Mutating a minibinder against a putative bacterial zinc protease domain

The starting design was a helical minibinder of 94 residues, lying against the strands and adjoining loops of a putative ATP-dependent zinc protease domain-containing protein from bacteria. All structures and binding outcomes here were predicted by computation, and none was measured.

Target sequence: MKKQELLVIGWREWLDLPELQIKQMKAKIDTGARSSALHAFHIEQFQDEGKPMISFSVHPYQRDTHHTVIAQAQVLEWRLVRNSGGVAQLRPVIQTRVKLGEKQWPIELTLTNRDVMGFRMLLGREAVRQRFLVDPGHSFVLSHPRA

Starting binder sequence: GELSPEEEYEASRRMYRWLGRTIFRANDLLEEIAASGRAGDLEEEARLFRTIMRILEALYLAARRFKDYKSERFVALLRAVLVEDQAERERARQ

Predicted starting complex, target first:
Amino acid sequence: MKKQELLVIGWREWLDLPELQIKQMKAKIDTGARSSALHAFHIEQFQDEGKPMISFSVHPYQRDTHHTVIAQAQVLEWRLVRNSGGVAQLRPVIQTRVKLGEKQWPIELTLTNRDVMGFRMLLGREAVRQRFLVDPGHSFVLSHPRA
Amino acid sequence: GELSPEEEYEASRRMYRWLGRTIFRANDLLEEIAASGRAGDLEEEARLFRTIMRILEALYLAARRFKDYKSERFVALLRAVLVEDQAERERARQ
């Protein structure tokens, strides 16, 4: 009986969203939220060859409004989620790959035009379960910011 | 009369753009409804709720007109959830 040992991550980590061309973005690991969330603006839905698509902008770095990433992705669905204040929000959901340390895997990511607790991204329970153990007492356990 | 295939394609494209923008407008209204409720402004809360219901009806009809059954079903479900949430809030005040 070999038991796979899960890597440990902190309550916040640096991660990449390679398909969205976002690198070294700080994310909160939020096991209290089922879905991951990305703070975006200028969010526009459109259709491309029969596929529902979404275009959006991100300021991936805290306190930096001059670096803007513009991205597009296919919309999987619109989902009703409740924010930290208990207010229902309607969010588009995309699937995109996340990279954290040496691991890279697909996640479902909701887009919101509202602040997500002072972070640009929350990495939710569904993205973390069965892949990592979370140490709430430490930051940046698996990831390292670029020098 | 009837729209040409090209006109139907353009109308569908405009509908998808409007759908996305309108859903984020609905998020703003939901925040305002919550804020009005916390402030005890029941008349404004009710006005905002009627506004969002009209928006959801418009979204439903657009989705149905363009045979977007996934959006049609989602909007119908969302409307039911919001009606139930509002009814629960009204019961809690009694």

Helix 1 of the binder supplied most of the interface. Its Y16 lay across target Q45, F46, Q47 and P52, its I23 and F24 met a hydrophobic patch around target W78, and its N27 hydrogen-bonded to the backbone of target L90. From helix 3, F74 and L78 covered target W78, L80 and L90. Salt bridges joined binder R21, D28 and D85 to target E44, R114 and R82, respectively. This design served as the first running best.

Round 1 tried D85R in helix 3, which was expected to reduce affinity. The aspartate had paired with target R82, so arginine probably replaced attraction with repulsion, though the variant could not be placed reliably.

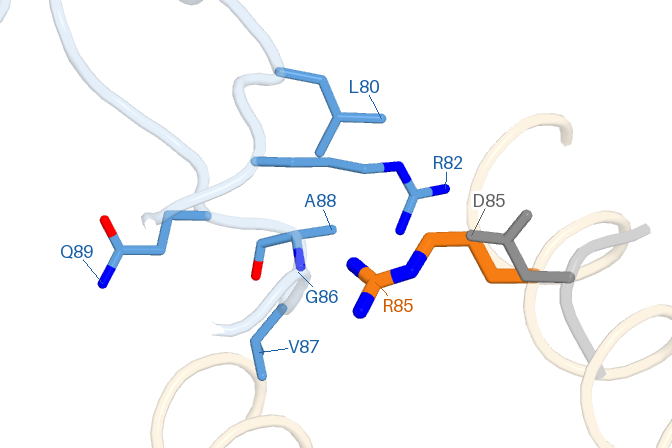
D85R overlaid on the earlier pose near target R82, with the old side chain gray, the new one orange and target residues blue. Dashes in these pictures mark polar contacts in a single prediction; a bond that most other predictions lack is treated as absent in the text.

In round 2, R21F+E31W+F74Y+L78E had a negative predicted effect. It removed the charge that paired with target E44, the glutamate that hydrogen-bonded to target N83, and the leucine against target L80 and L90. The new contacts were uncertain, and no single mutation could be blamed.

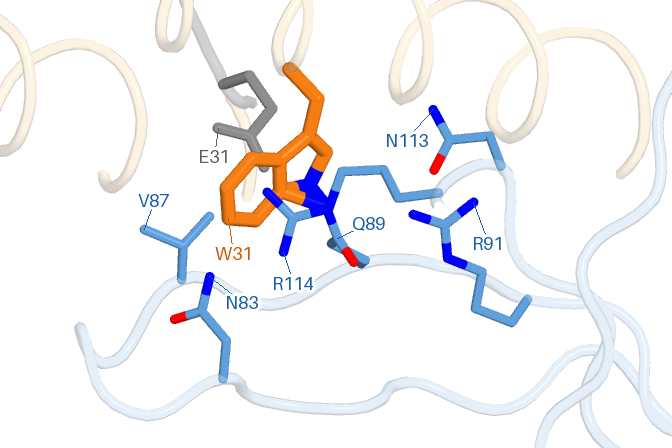
E31W beside target N83, V87 and R114.

Round 3 made R13G in helix 1. It was expected to enhance affinity and became the running best. The arginine had held no stable contact, and the glycine only grazed target Q47, so the contacts did not explain the gain.

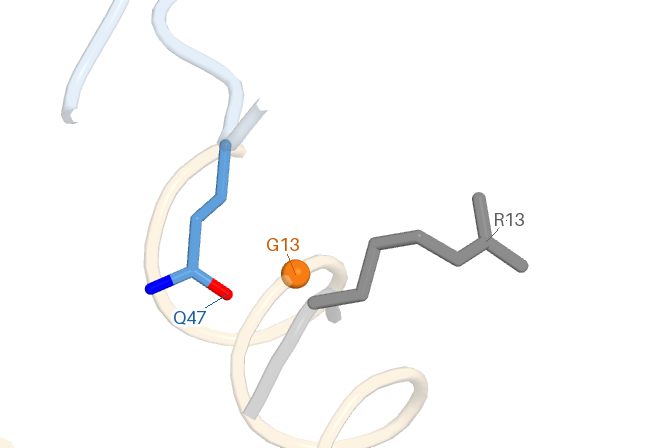
R13G near target Q47.

Round 4 combined Y9N+Y16Q+I23V+N27L in helix 1, and the predicted effect was strongly negative. No dependable binding geometry emerged. Possible causes included losing the aromatic ring over target Q45 to Q47, shortening the side chain against target W78, and removing the amide beside the backbone of target L90.

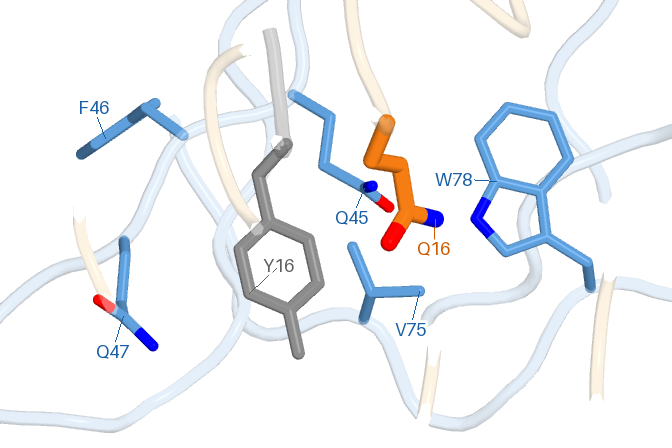
Y16Q overlaid on the earlier pose, with target Q45, F46 and Q47.

F74K, in round 5, was expected to enhance affinity greatly and joined R13G in the running best. The phenylalanine in helix 3 had rested against target W78, R79 and L90. Lysine still lay against target W78 and L90, while adding a salt bridge to target E77 and a hydrogen bond to the W78 backbone. Its hydrocarbon stem and charged tip appeared to suit this boundary between greasy and polar surface.

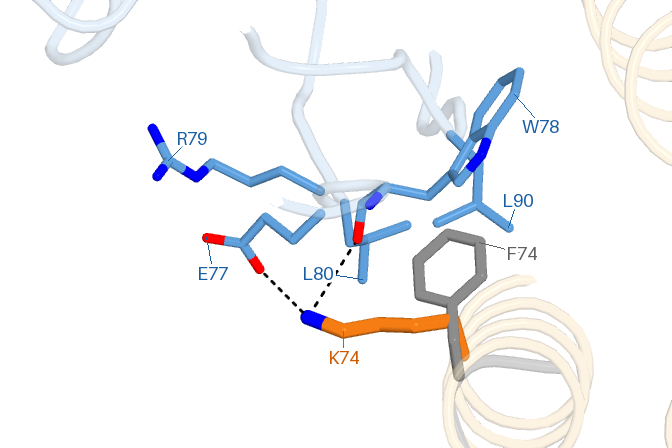
F74K with target E77, W78 and L90.

Round 6 introduced Y16A+F24Y+E31R+L78F, with a large negative predicted effect. All four original residues had engaged the target, and the variant's placement was uncertain. Alanine could not cover the strand as tyrosine had, and arginine at binder position 31 may have repelled target R114, but these effects were not separated.

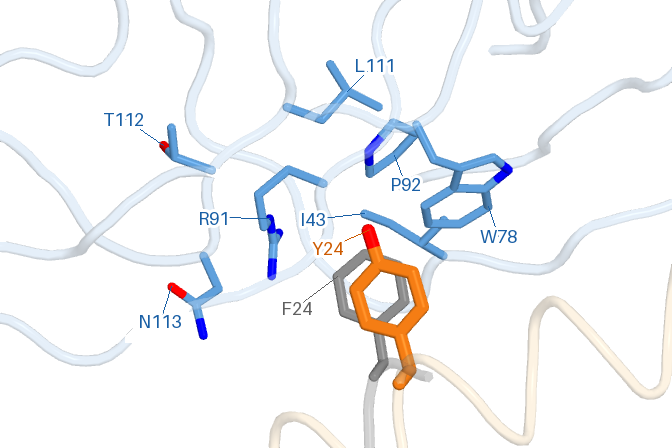
F24Y among target I43, W78, P92 and N113.

In round 7, K74M was expected to reduce affinity. Methionine preserved the packing against target W78 and L90 but gave up the salt bridge to target E77 and the backbone hydrogen bond. This suggested that lysine's advantage came from its charged tip more than its flexible stem.

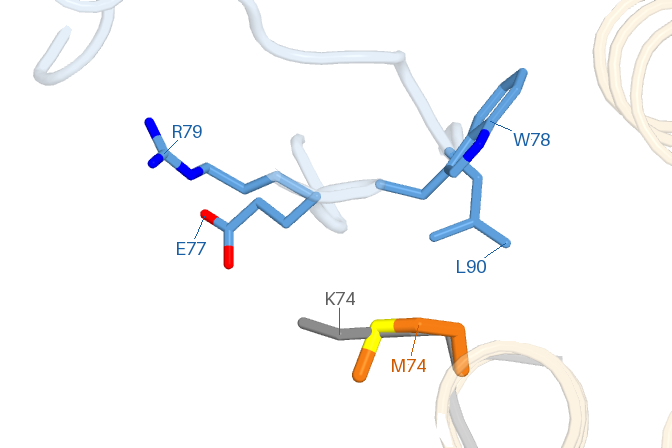
K74M beside target E77, W78 and L90.

Round 8 tested S12R in helix 1, which left predicted affinity about the same and was not kept. Arginine settled against target Q47, which serine had only brushed. Elsewhere, binder N27 lost a backbone hydrogen bond to target Q89, perhaps offsetting the added packing.

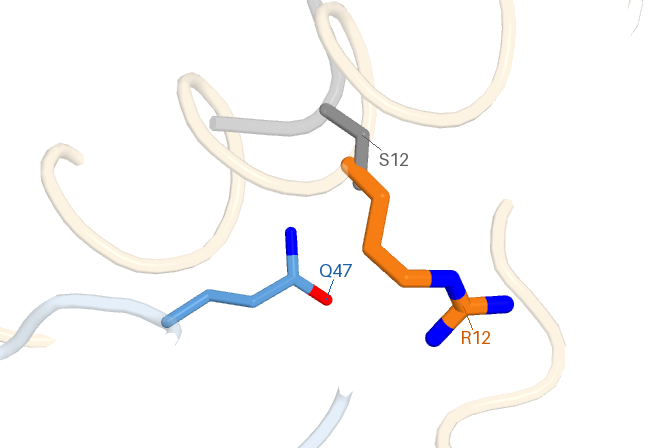
S12R next to target Q47.

For A34G in round 9, the predicted effect was strongly negative. The alanine had scarcely reached target V87, and the variant had no reliable placement, so contacts explained little. Glycine's flexibility may have destabilized this part of helix 1, although the same residue had been favorable at binder position 13.

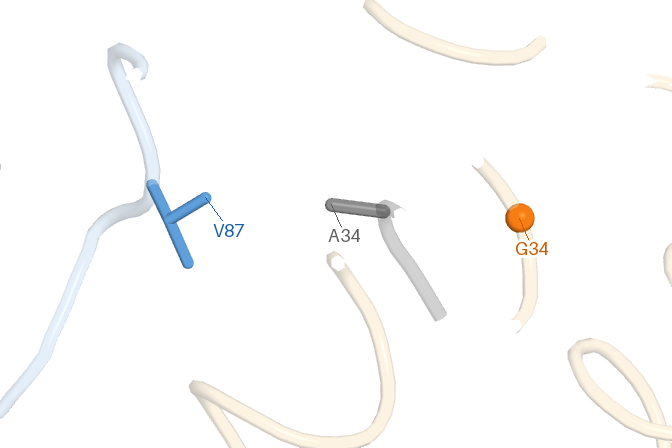
A34G overlaid on the earlier pose near target V87.

Round 10 made Y16K, which was expected to reduce affinity. The tyrosine had hydrogen-bonded to target Q45 and spread over target F46, Q47 and P52, whereas lysine made only glancing contact with Q45. A broad, flat ring seemed to fit this strand better than a flexible chain.

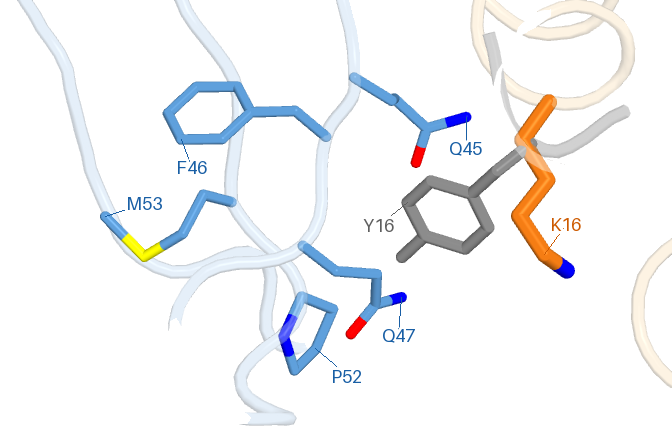
Y16K with target Q45, F46, Q47 and P52.

Round 11 brought G20E+F24M+L30E+L82Y, and affinity was expected to fall sharply. Binder F24 had nestled among target I43, W78 and P92, with G20 also close to that tryptophan. Losing the ring or crowding a charge into this space could have hurt, but the new contacts were too uncertain to tell.

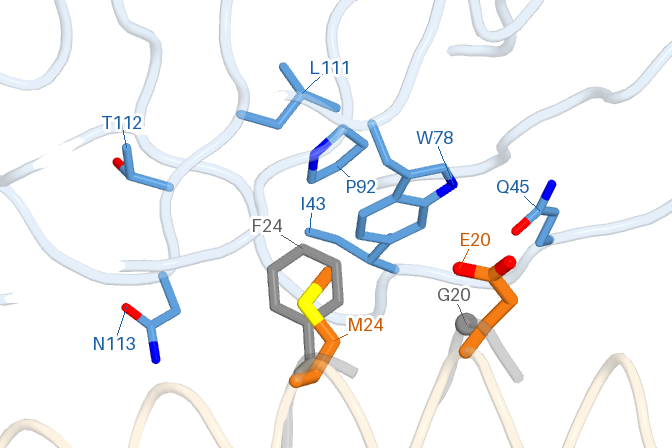
F24M and G20E near target I43, Q45, W78 and P92.

The predicted effect of Y16V+R17Y+F24E+V75F in round 12 was strongly negative. Valine at binder position 16 kept the backbone hydrogen bond to target Q45 but no longer covered target Q47 or P52. Glutamate at position 24 exchanged hydrophobic packing for a salt bridge to target R91, while binder D28 lost its bridge to target R114. The new charge pair and the packing of binder F75 against target L90 apparently could not compensate.

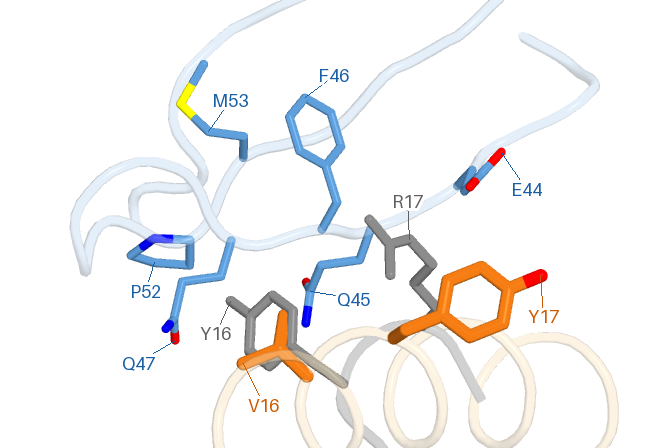
Y16V and R17Y along target E44, Q45, F46 and Q47.

Round 13 tried R21K in helix 1, with a neutral predicted effect, so arginine stayed. Lysine did not maintain the salt bridge to target E44, which suggested that this pair contributed little.

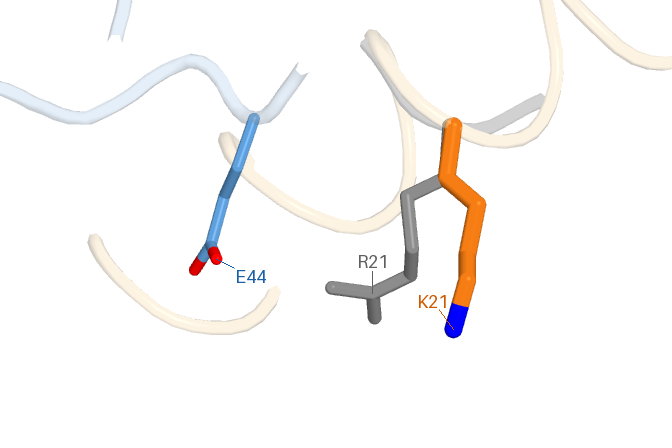
R21K near target E44.

In round 14, F24L+D28R+L30F+I33N was expected to reduce affinity greatly. Binder D28 had hydrogen-bonded to target N113 and paired with target R114, so reversing its charge was a plausible cause, as was losing the ring of binder F24. The variant's own position on the target remained unclear.

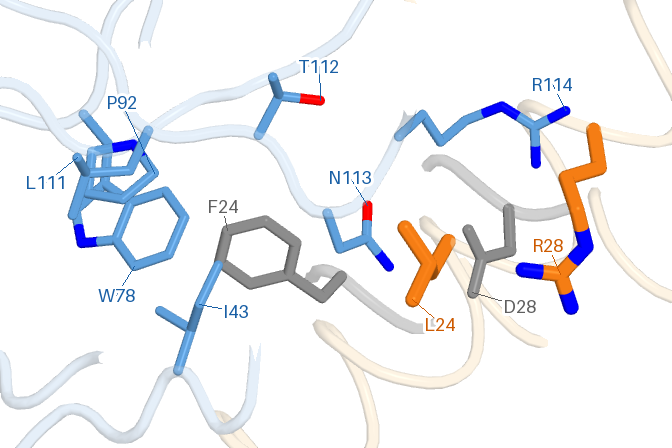
F24L and D28R overlaid on the earlier pose, with target W78, P92, N113 and R114.

Round 15 combined S12R+A34E+K74A+D85E. The predicted effect was positive, and all four entered the running best. Binder R12 leaned on target Q47, E34 reached target V87, and E85 preserved the salt bridge to target R82. Binder Y9 also gained hydrogen bonds to target Q47 and E49. Alanine at position 74 still touched target W78 but surrendered lysine's polar contacts, so gains elsewhere may have outweighed a loss there. No one mutation could take the credit, and S12R alone had been neutral.

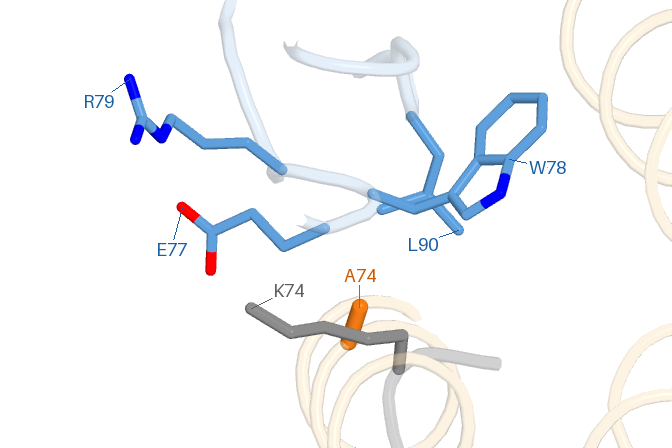
K74A beside target E77, W78 and L90.

L78S, in round 16, was expected to reduce affinity severely. The leucine in helix 3 had spanned target L80 and L90, whereas serine reached only L90. A small polar side chain probably left this hydrophobic surface poorly covered.

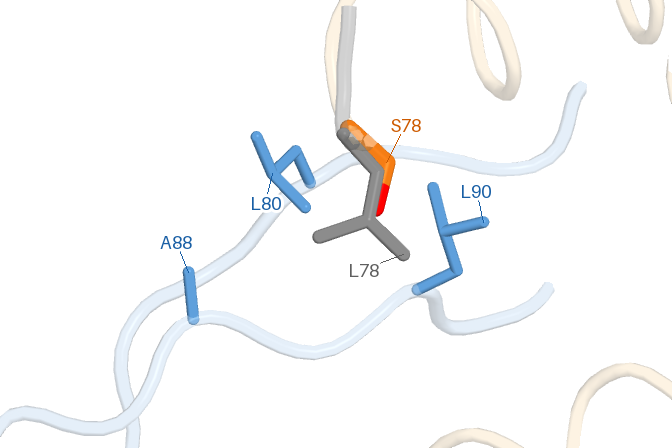
L78S with target L80, A88 and L90.

Round 17 made L19Q in helix 1, and predicted affinity was essentially unchanged, so leucine remained. Packing against target W78 gave way to a hydrogen bond with target Q45, suggesting that this position could use either kind of contact.

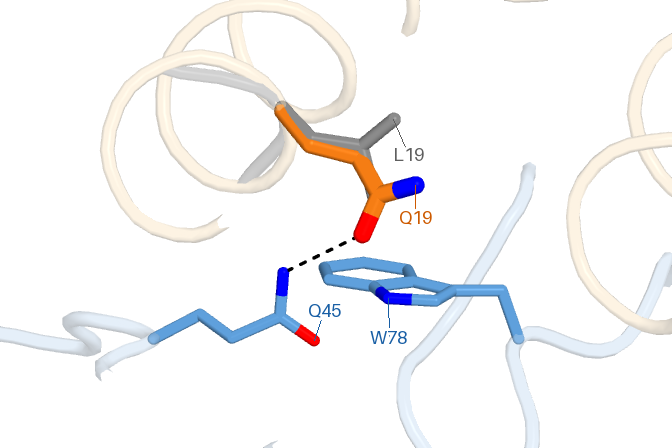
L19Q near target Q45 and W78.

In round 18, A74L had a negative predicted effect. Leucine extended alanine's contact with target W78 to R79, L80 and L90, yet binder K70 and Y9 lost their hydrogen bonds to the backbones of target L76 and E49, respectively. As with phenylalanine and methionine, hydrophobic bulk here seemed to offer no advantage.

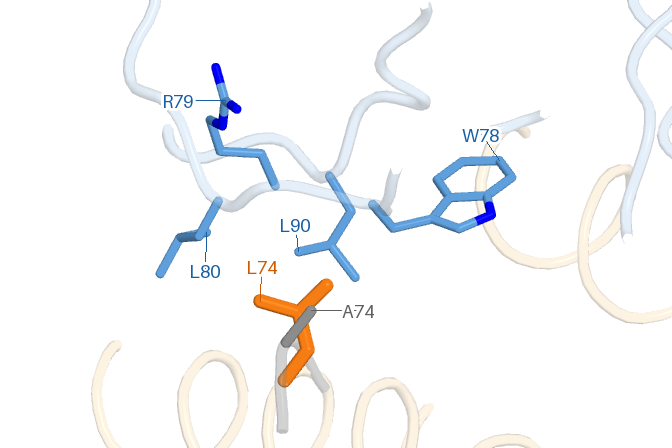
A74L among target W78, R79, L80 and L90.

The best design overall came from round 15 and carried S12R+R13G+A34E+F74A+D85E relative to the start. Its interface was modelled with confidence, and its predicted binding was far better than that of the starting design.

Final binder sequence: GELSPEEEYEARGRMYRWLGRTIFRANDLLEEIEASGRAGDLEEEARLFRTIMRILEALYLAARRFKDYKSERAVALLRAVLVEEQAERERARQ

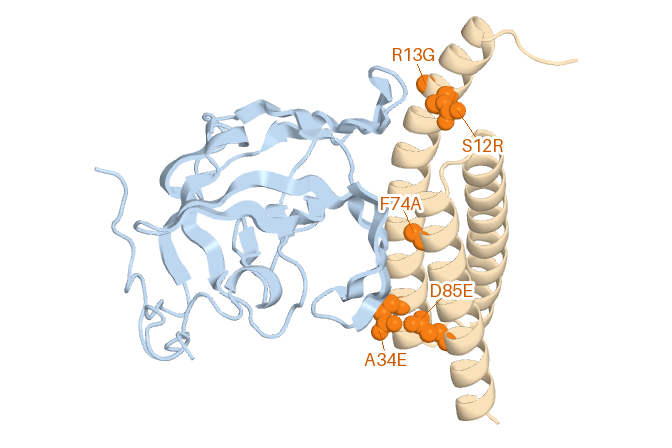
The final complex, with the target pale blue, the binder pale orange and the side chains that differ from the start as orange spheres.

Against this target, the predictions favored a binder with tyrosine at position 16 lying over target Q45 to Q47, and leucine at position 78 covering target L80 and L90. Hydrophobic I23 and F24 near target W78, polar N27 and E31, and acidic D28 facing target R114 also formed the binder's interface, though they were mutated only in combinations. Binder position 85 favored an acid opposite target R82. At binder position 74, lysine outranked phenylalanine and methionine, and alanine outranked leucine, while positions 19 and 21 tolerated the replacements tried. The predictions argued against a positive charge facing target R82, glycine at binder position 34, large hydrophobic side chains at 74, and giving up the packing at 16 or 78.